The target was a bacterial CENP-V/GFA domain-containing protein. Its binding site combined largely hydrophobic strands with loops and short helical stretches bearing aromatic, polar and charged side chains.

Target sequence: MKTYTVHCSCNRIELSLCGEPKARVICHCIDCRELLDGPFYPVTVWTDDTASVTRGESNLGIYQHPRLKMKKYFCTNCGEVLFNTNSVDWWAVPQWLIAKSHNNQLPRELTAVTHIFYEQRIVDVSDNLPKHLRGFSSPLFEG

Starting 63-residue minibinder: NGSEEEDERLIRKAVEEAQTMLMFTDGRASEKEIRKRLESMRGKLSPSAYARLRREIDRLLSQ

Computed backbone of the complex, before any changes:
């Protein structure tokens, strides 16, 4: 069983992520794009018993989306996003954060295996991954 | 018994899929996808297993 130690850029906050994530995806949905201010969200998902804050919880700020149940957790000193949650108390942790804490190289086993909500994309991605139009059981993009 | 094991496996997978989906989009969009998946399971599970899955999905969507 592997443990990934992850921290914000100023190193005040540390997370521990254990074992295998429940999902490894690139999400294109408008909610993720709005919350994270990005063109898409490469992310790993961890359950509440496999992810924890191990240091610096007092520096952890919370942004509650004004209309949705989504919350963004960030370092109040350096501003970096650590993870987000939704109506399920699981943690979505950005791949870029994990990569930064591992010499700017994402561990290979944490790379994305699929795109979801690809019909809501604002950029095309030319990788070889499956591209689900919506959720995991939805049709694949064919173009 | 093999059928019961398969039903349990399918329920766990469907619930986990729903939980994961609730991480990514608002509840209304996720609810539509999750309920569509639930309906597709009706013919794949015994009636009692389907009722259990429906109850669990209802619980997740009420959070």
């Amino acid at each position: 069983m592997k443990t990934y130690t992850v921290h914000c850029s100023c190193n005040r906050i540390e997370l521990s992520l254990c074992g295998e994530p429940k999902a490894r995806v690139i999400c294109h949905c408008i909610d993720c794009r709005e919350l994270l201010d990005g063109p898409f969200y490469p992310v790993t998902v961890w359950t509440d018993d496999t992810a924890s804050v191990t240091r610096g919880e007092s520096n952890l700020g919370i942004y509650q989306h004004p209309r949705l149940k989504m919350k963004k957790y960030f370092c109040t000193n350096c501003g970096e996003v650590l993870f987000n949650t939704n109506s399920v108390d699981w943690w979505a942790v950005p791949q870029w954060l994990i990569a930064k804490s591992h010499n700017n190289q994402l561990p290979r086993e944490l790379t994305a295996v699929t795109h979801i909500f690809y019909e809501q994309r604002i950029v095309d991605v030319s990788d070889n991954l499956p591209k689900h139009l919506r959720g995991f059981s939805s049709p694949l993009f064919e173009g | 018994n093999g059928s019961e094991e398969e039903d349990e496996r399918l329920i766990r997978k469907a619930v986990e899929e729903a939980q994961t989906m609730l991480m990514f989009t608002d509840g209304r969009a996720s609810e539509k996808e999750i309920r569509k998946r639930l309906e597709s399971m009706r013919g794949k599970l015994s009636p009692s297993a389907y009722a259990r899955l429906r109850r669990e999905i209802d619980r997740l969507l009420s959070q």

All structures and binding outcomes were computed predictions, and none was tested by experiment. Each step modified the incumbent, the best design so far, and its substitutions were carried forward only where stated.

## Step 1: p.Thr20Val

Thr20, in the binder's first helix, rested against target Phe136. The binder bearing p.Thr20Val was predicted to stick better than the starting design and became the incumbent. Valine kept Phe136 and added target Lys22, Ala23 and Trp90, while binder Glu16 also reached Trp90. Exchanging a hydroxyl for a methyl probably suited these aromatic surroundings.

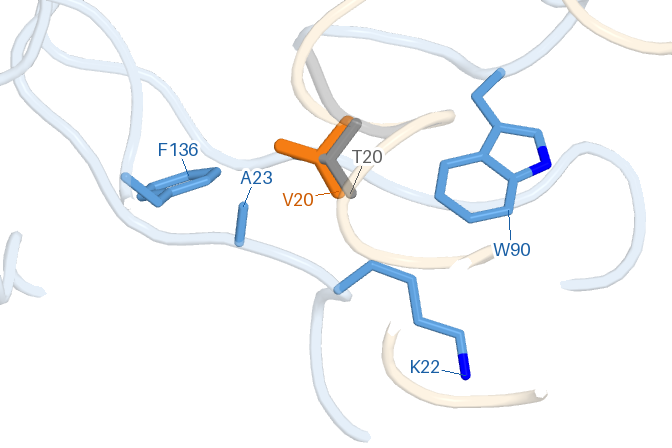
Substitution p.Thr20Val near Lys22, Ala23, Trp90 and Phe136, with the old side chain gray, the new orange and target residues blue. Only one of the repeated predictions is pictured each time, with dashes for its possible hydrogen bonds; only those that persist from model to model count as bonds in the text.

## Step 2: p.Glu17Asp

Glu17, also in the first helix, only grazed target Phe136 and Ser137. With p.Glu17Asp, affinity was expected to hold steady, and the incumbent stayed. The shorter acid lay against Phe136, apparently to little effect.

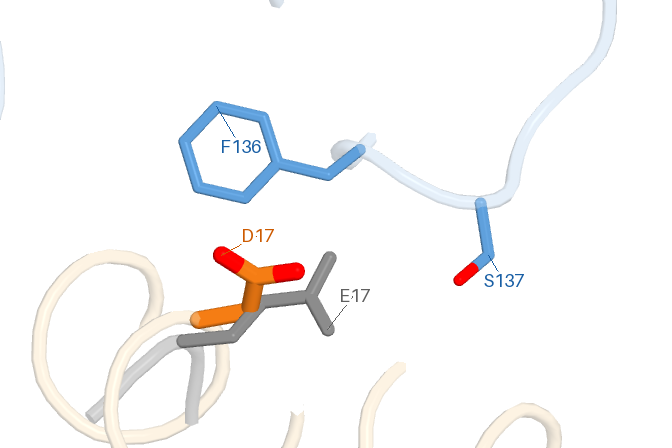
Substitution p.Glu17Asp beside target Phe136 and Ser137.

## Step 3: p.Val20Ala + p.Glu33Tyr

Val20 occupied the patch around target Trp90, and Glu33, in the binder's second helix, formed a salt bridge with target Arg134. For this variant, predicted binding deteriorated sharply. No reliable complex emerged, so lost packing and lost charge pairing could not be separated as causes.

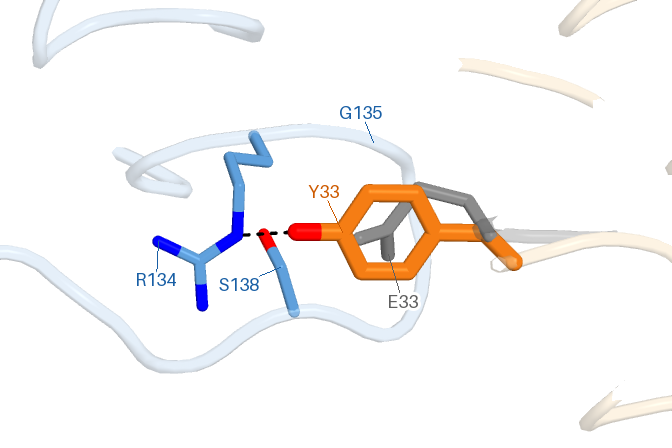
Substitution p.Glu33Tyr with target Arg134, Gly135 and Ser138.

## Step 4: p.Phe24Trp

Phe24, ending the first helix, sat among target Val25, Cys27, Cys32, Val43, Val45 and Ile116. Per the model, p.Phe24Trp lowered affinity. The indole lost Cys32 and reached target Phe117 and Phe136, while binder Glu16, Val20 and Met21 shed contacts. The larger ring may have displaced the helix.

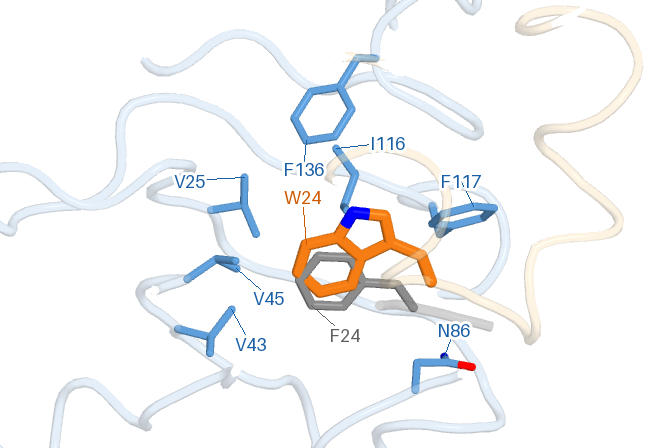
Substitution p.Phe24Trp among target Val25, Val43, Val45, Ile116, Phe117 and Phe136.

## Step 5: p.Glu17Ser + p.Leu22Tyr

Glu17 skirted target Phe136 and Ser137; Leu22, in the same helix, touched target Val88 and hydrogen-bonded through its backbone to Asn86. The variant's predicted affinity sank below the incumbent's. Tyrosine kept both partners and serine brushed Phe136, but binder Thr25 and Asp26 lost hydrogen bonds to target Asp31. That loss perhaps outweighed new bonds to target Lys69 and Ser87.

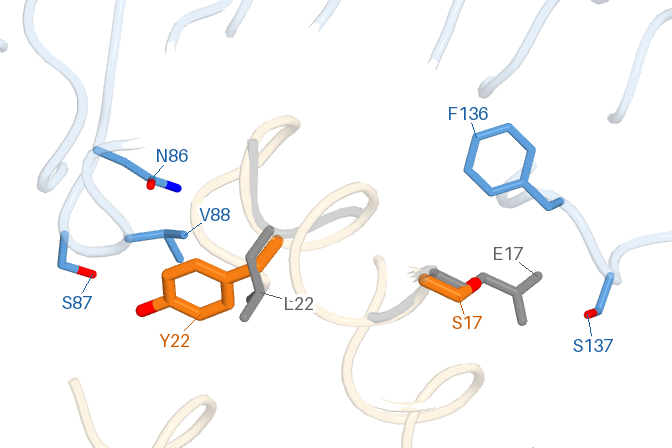
Substitutions p.Glu17Ser + p.Leu22Tyr near target Asn86, Val88, Phe136 and Ser137.

## Step 6: p.Glu16Arg + p.Val20Leu

In the first helix, Glu16 formed a salt bridge with target Lys22 and, like Val20, touched target Trp90. The doubly substituted binder was predicted to stick worse than the incumbent. Arginine bonded to the Lys22 backbone, and leucine exchanged Lys22 for target Val45. Either charge reversal or added bulk could have been responsible.

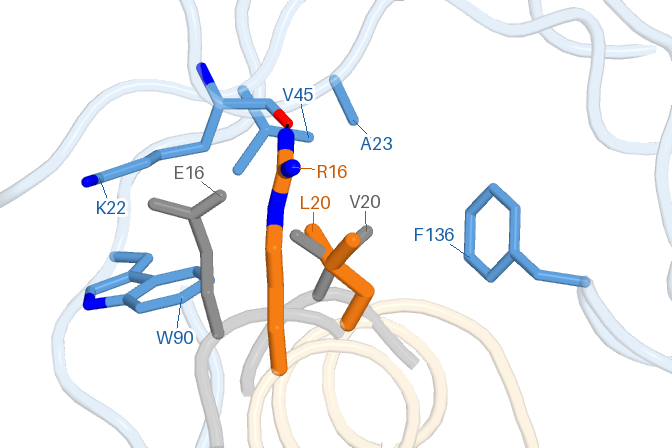
Substitutions p.Glu16Arg + p.Val20Leu near target Lys22, Val45, Trp90 and Phe136.

## Step 7: p.Glu17Leu + p.Met23Tyr

Glu17 was peripheral, whereas Met23, further along the helix, nestled among target Thr85, Val88, Trp90, Trp91 and Ala92. With both replaced, affinity was expected to fall steeply. The binder could not be placed with confidence. A buried tyrosine hydroxyl and the lost acid were both possible causes.

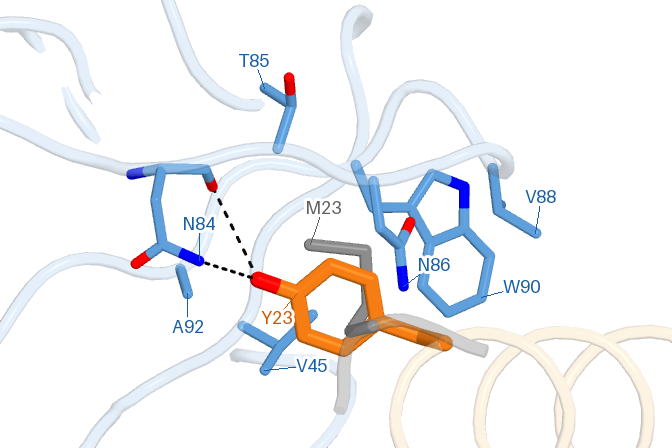
Substitution p.Met23Tyr among target Thr85, Val88, Trp90 and Ala92.

## Step 8: p.Glu16Gln + p.Glu17Ala

Glu16 paired with target Lys22, while Glu17 scarcely reached target Phe136 and Ser137. For the variant lacking both acids, modelled binding deteriorated greatly. Lost charge may have mattered, but there was no dependable structure to explain the result.

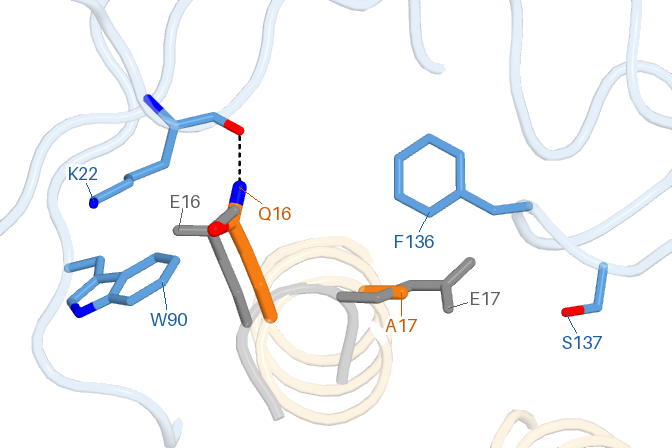
Substitutions p.Glu16Gln + p.Glu17Ala near target Lys22, Trp90, Phe136 and Ser137.

## Step 9: p.Glu16Phe + p.Glu17Asp

The same pair changed again: Glu16, against target Lys22 and Trp90, and the lightly engaged Glu17. Per the model, these substitutions boosted affinity, and both were carried forward. Phe16 lay against target Lys22, Trp90 and Phe136, and Asp17 hydrogen-bonded to target Ser137. Since p.Glu17Asp alone had been neutral, the ring's packing probably more than repaid the lost salt bridge, although the two substitutions may have cooperated.

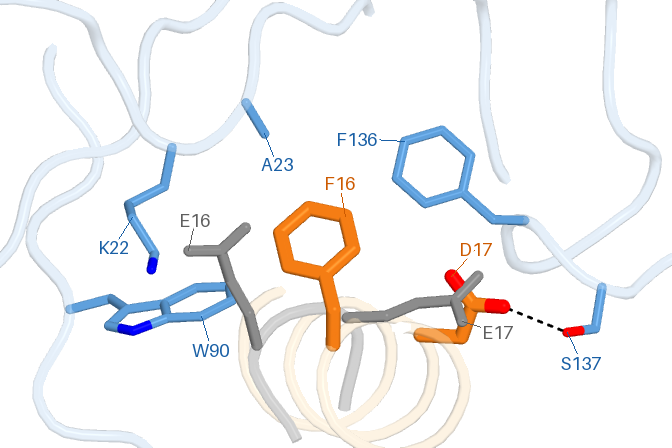
Substitutions p.Glu16Phe + p.Glu17Asp near target Lys22, Trp90, Phe136 and Ser137.

## Step 10: p.Phe16Gly

Binder Phe16 spanned target Lys22, Trp90 and Phe136. The glycine variant's predicted affinity sank far below the incumbent's. At this position only a faint contact with Trp90 survived, and Asp17 lost its bond to target Ser137. Glycine presumably sacrificed helix stability as well as packing.

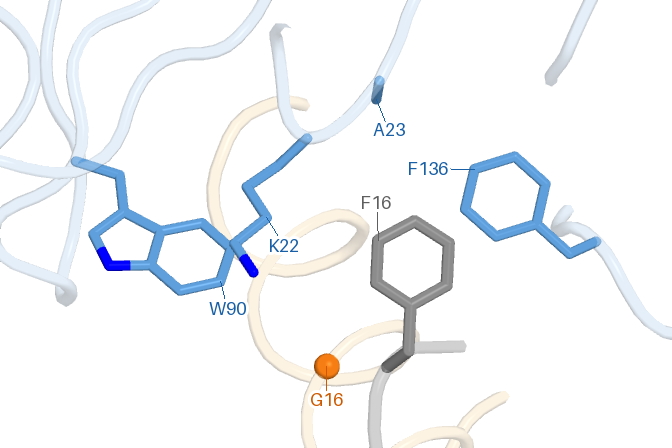
Substitution p.Phe16Gly beside target Lys22, Trp90 and Phe136.

## Step 11: p.Phe16Trp

The ring touching target Lys22, Trp90 and Phe136 was next enlarged. The binder bearing p.Phe16Trp was predicted to stick less well than the incumbent. Tryptophan retained both aromatic partners but hydrogen-bonded to the Lys22 backbone in place of packing against that residue, apparently a poor exchange.

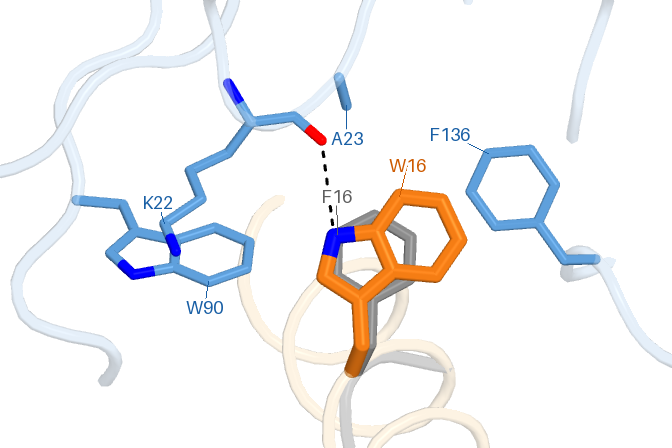
Substitution p.Phe16Trp beside target Lys22, Trp90 and Phe136.

## Step 12: p.Thr25Gln + p.Arg37Asn

Thr25, in the binder's loop, touched target Cys29 and Phe117 and made a backbone hydrogen bond to Asn86; Arg37, in the second helix, grazed target Ser137. With both substitutions, affinity was expected to rise, and the variant became the incumbent. Gln25 kept Phe117 and hydrogen-bonded to target Gln120, while Asn37 remained marginal. Glutamine's longer reach offered a plausible explanation, though neither substitution was tried alone.

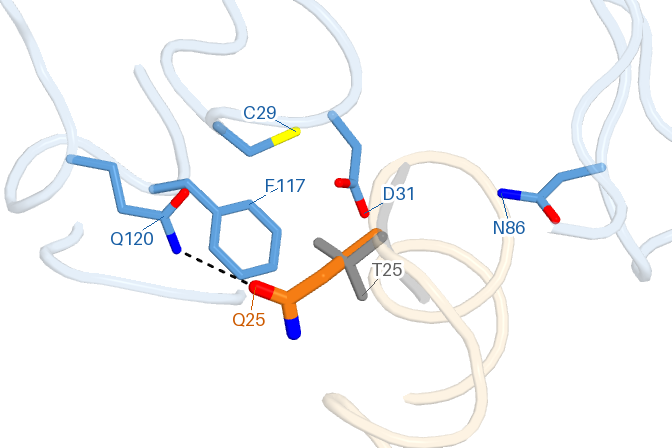
Substitution p.Thr25Gln near target Cys29, Phe117 and Gln120.

## Step 13: p.Glu33Gly

Binder Glu33 lay against target Arg134 in a salt bridge. For the p.Glu33Gly variant, computed binding deteriorated. Glycine made no lasting contact, and Gln25 lost its bond to target Gln120. The ion pair had probably helped to position the second helix, which glycine may also have loosened.

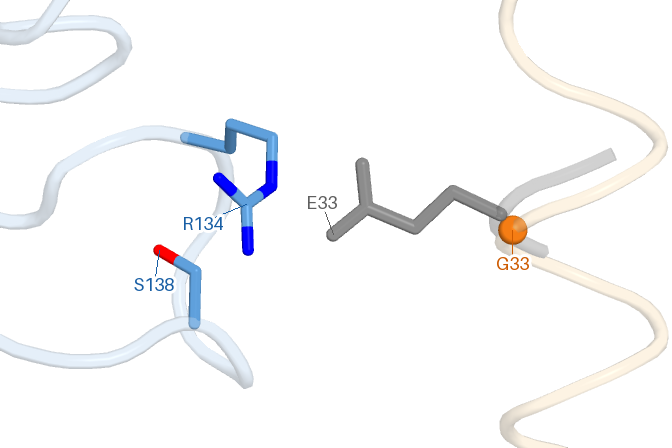
Substitution p.Glu33Gly beside target Arg134 and Ser138.

## Step 14: p.Asp17Leu + p.Asn37Asp

Asp17 hydrogen-bonded to target Ser137, which Asn37 only brushed. Per the model, replacing both lowered affinity severely. Leu17 settled against target Phe136 and Asp37 took over Ser137, but Phe16 left target Lys22 and Gln25 lost its bond to target Gln120. Both variants containing Leu17 had now fared badly, which cast suspicion on it without isolating it.

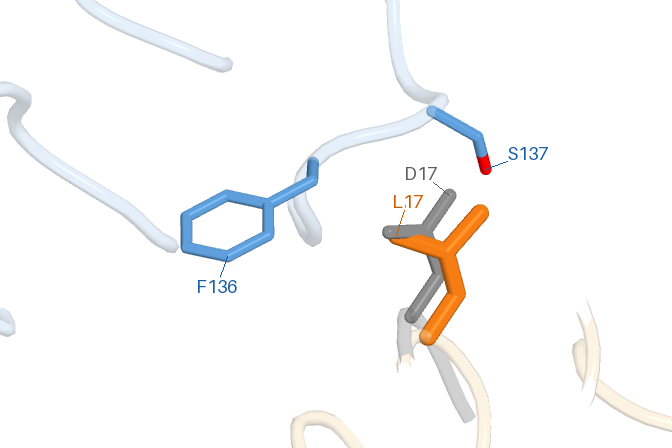
Substitution p.Asp17Leu beside target Phe136 and Ser137.

## Step 15: p.Met23Phe

Met23 contacted target Thr85, Trp90 and Ala92, with a backbone hydrogen bond to Asn86. The variant's predicted affinity stayed level with the incumbent's, and methionine was retained. Phenylalanine preserved these contacts and gained target Val88 as binder Leu22 lost it, seemingly an even trade.

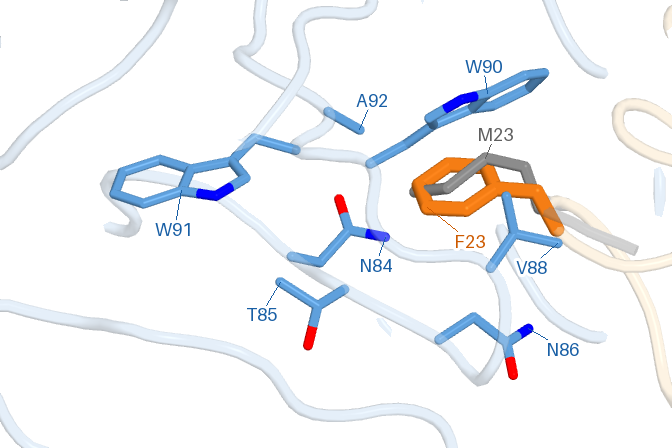
Substitution p.Met23Phe among target Thr85, Asn86, Val88, Trp90 and Ala92.

## Step 16: p.Asp26Pro

In the binder's loop, Asp26 touched target Leu68 and bonded through its backbone to target Asp31. The binder bearing p.Asp26Pro was predicted to stick worse than the incumbent. Proline lost both partners and met target Met70 instead. Its rigid ring and lack of an amide hydrogen probably prevented the bond to Asp31.

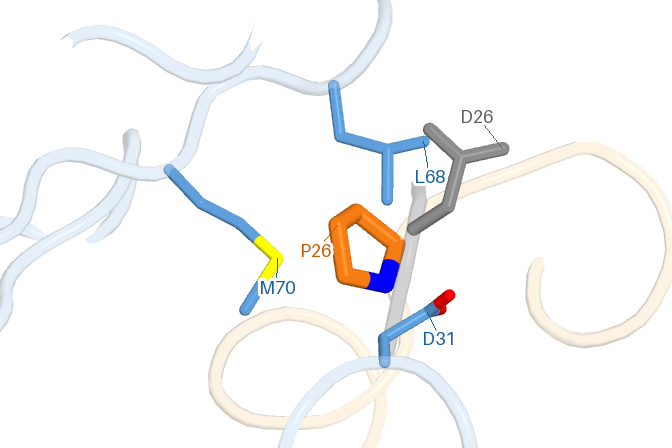
Substitution p.Asp26Pro near target Asp31, Leu68 and Met70.

## Step 17: p.Phe16Leu + p.Phe24Met

Phe16 covered target Lys22, Trp90 and Phe136, and Phe24 filled the pocket around target Val43. With both rings replaced, affinity was expected to hold steady, and the incumbent stayed. Leucine kept the same partners, while methionine touched target Cys27, Cys32, Tyr41 and Val43. Nonaromatic packing apparently sufficed, perhaps helped by new bonds from Asp17 to the target backbone at Phe136 and Ser137.

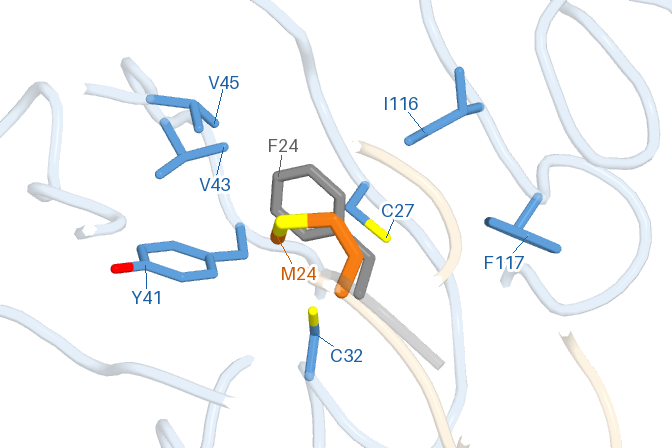
Substitution p.Phe24Met among target Cys27, Cys32, Tyr41 and Val43.

## Step 18: p.Phe16Met + p.Met23Ile

Phe16 and Met23 both leaned on target Trp90. For this variant, predicted binding deteriorated sharply. Met16 kept only Trp90, and Ile23 exchanged target Thr85 and Ala92 for Val88. The hydrogen bonds to target Ser137 and Gln120 and the salt bridge to Arg134 also disappeared. Thinner packing at position 16, β-branching at 23, or both may have shifted the binder.

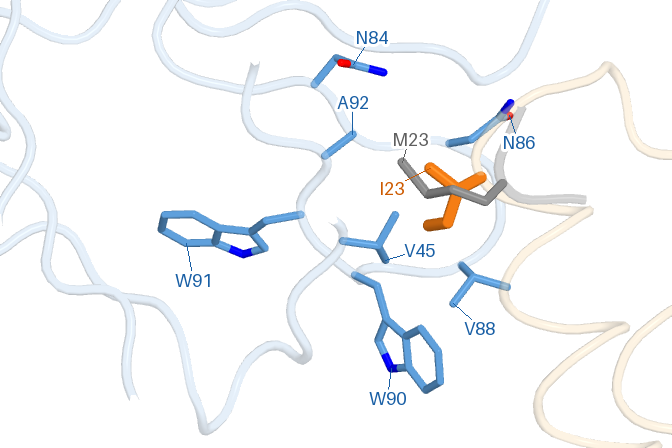
Substitution p.Met23Ile among target Asn86, Val88, Trp90 and Ala92.

## The resulting design

The best design, from step 12, carried p.Glu16Phe + p.Glu17Asp + p.Thr20Val + p.Thr25Gln + p.Arg37Asn. It had a confidently modelled interface and was predicted to bind far better than the starting design.

Final sequence: NGSEEEDERLIRKAVFDAQVMLMFQDGRASEKEIRKNLESMRGKLSPSAYARLRREIDRLLSQ

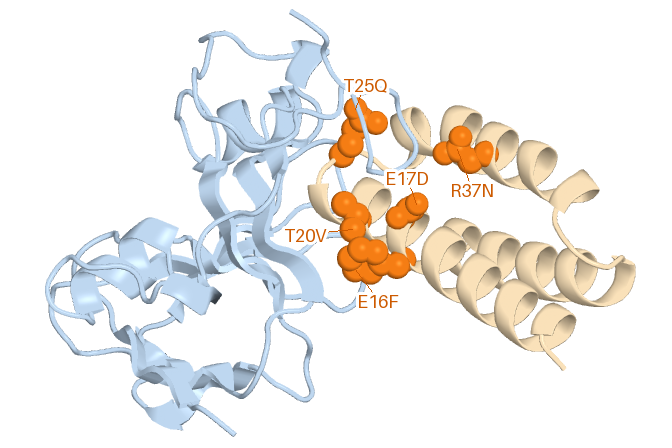
The final complex, with the target pale blue, the binder pale orange and side chains differing from the start as orange spheres.

The predictions favored a hydrophobic face on the binder's first helix, closely matched in size to the target. Phe16 and Val20 covered target Trp90 and Phe136, methionine or phenylalanine at 23 lay by target Thr85 and Ala92, and Phe24 filled the pocket lined by valines and cysteines. Leu16 and Met24 were tolerated together.

Around this core, they favored polar partners: Asp17 for target Ser137, Gln25 for target Gln120, the Asp26 backbone for target Asp31, and Glu33 for target Arg134. They disfavored tryptophan at binder positions 16 or 24, glycine at 16 or 33, and proline at 26. Arginine, glutamine or methionine at 16, leucine at 17, alanine or leucine at 20, tyrosine at 22, 23 or 33, and isoleucine at 23 also warranted caution, although each was seen only alongside another substitution.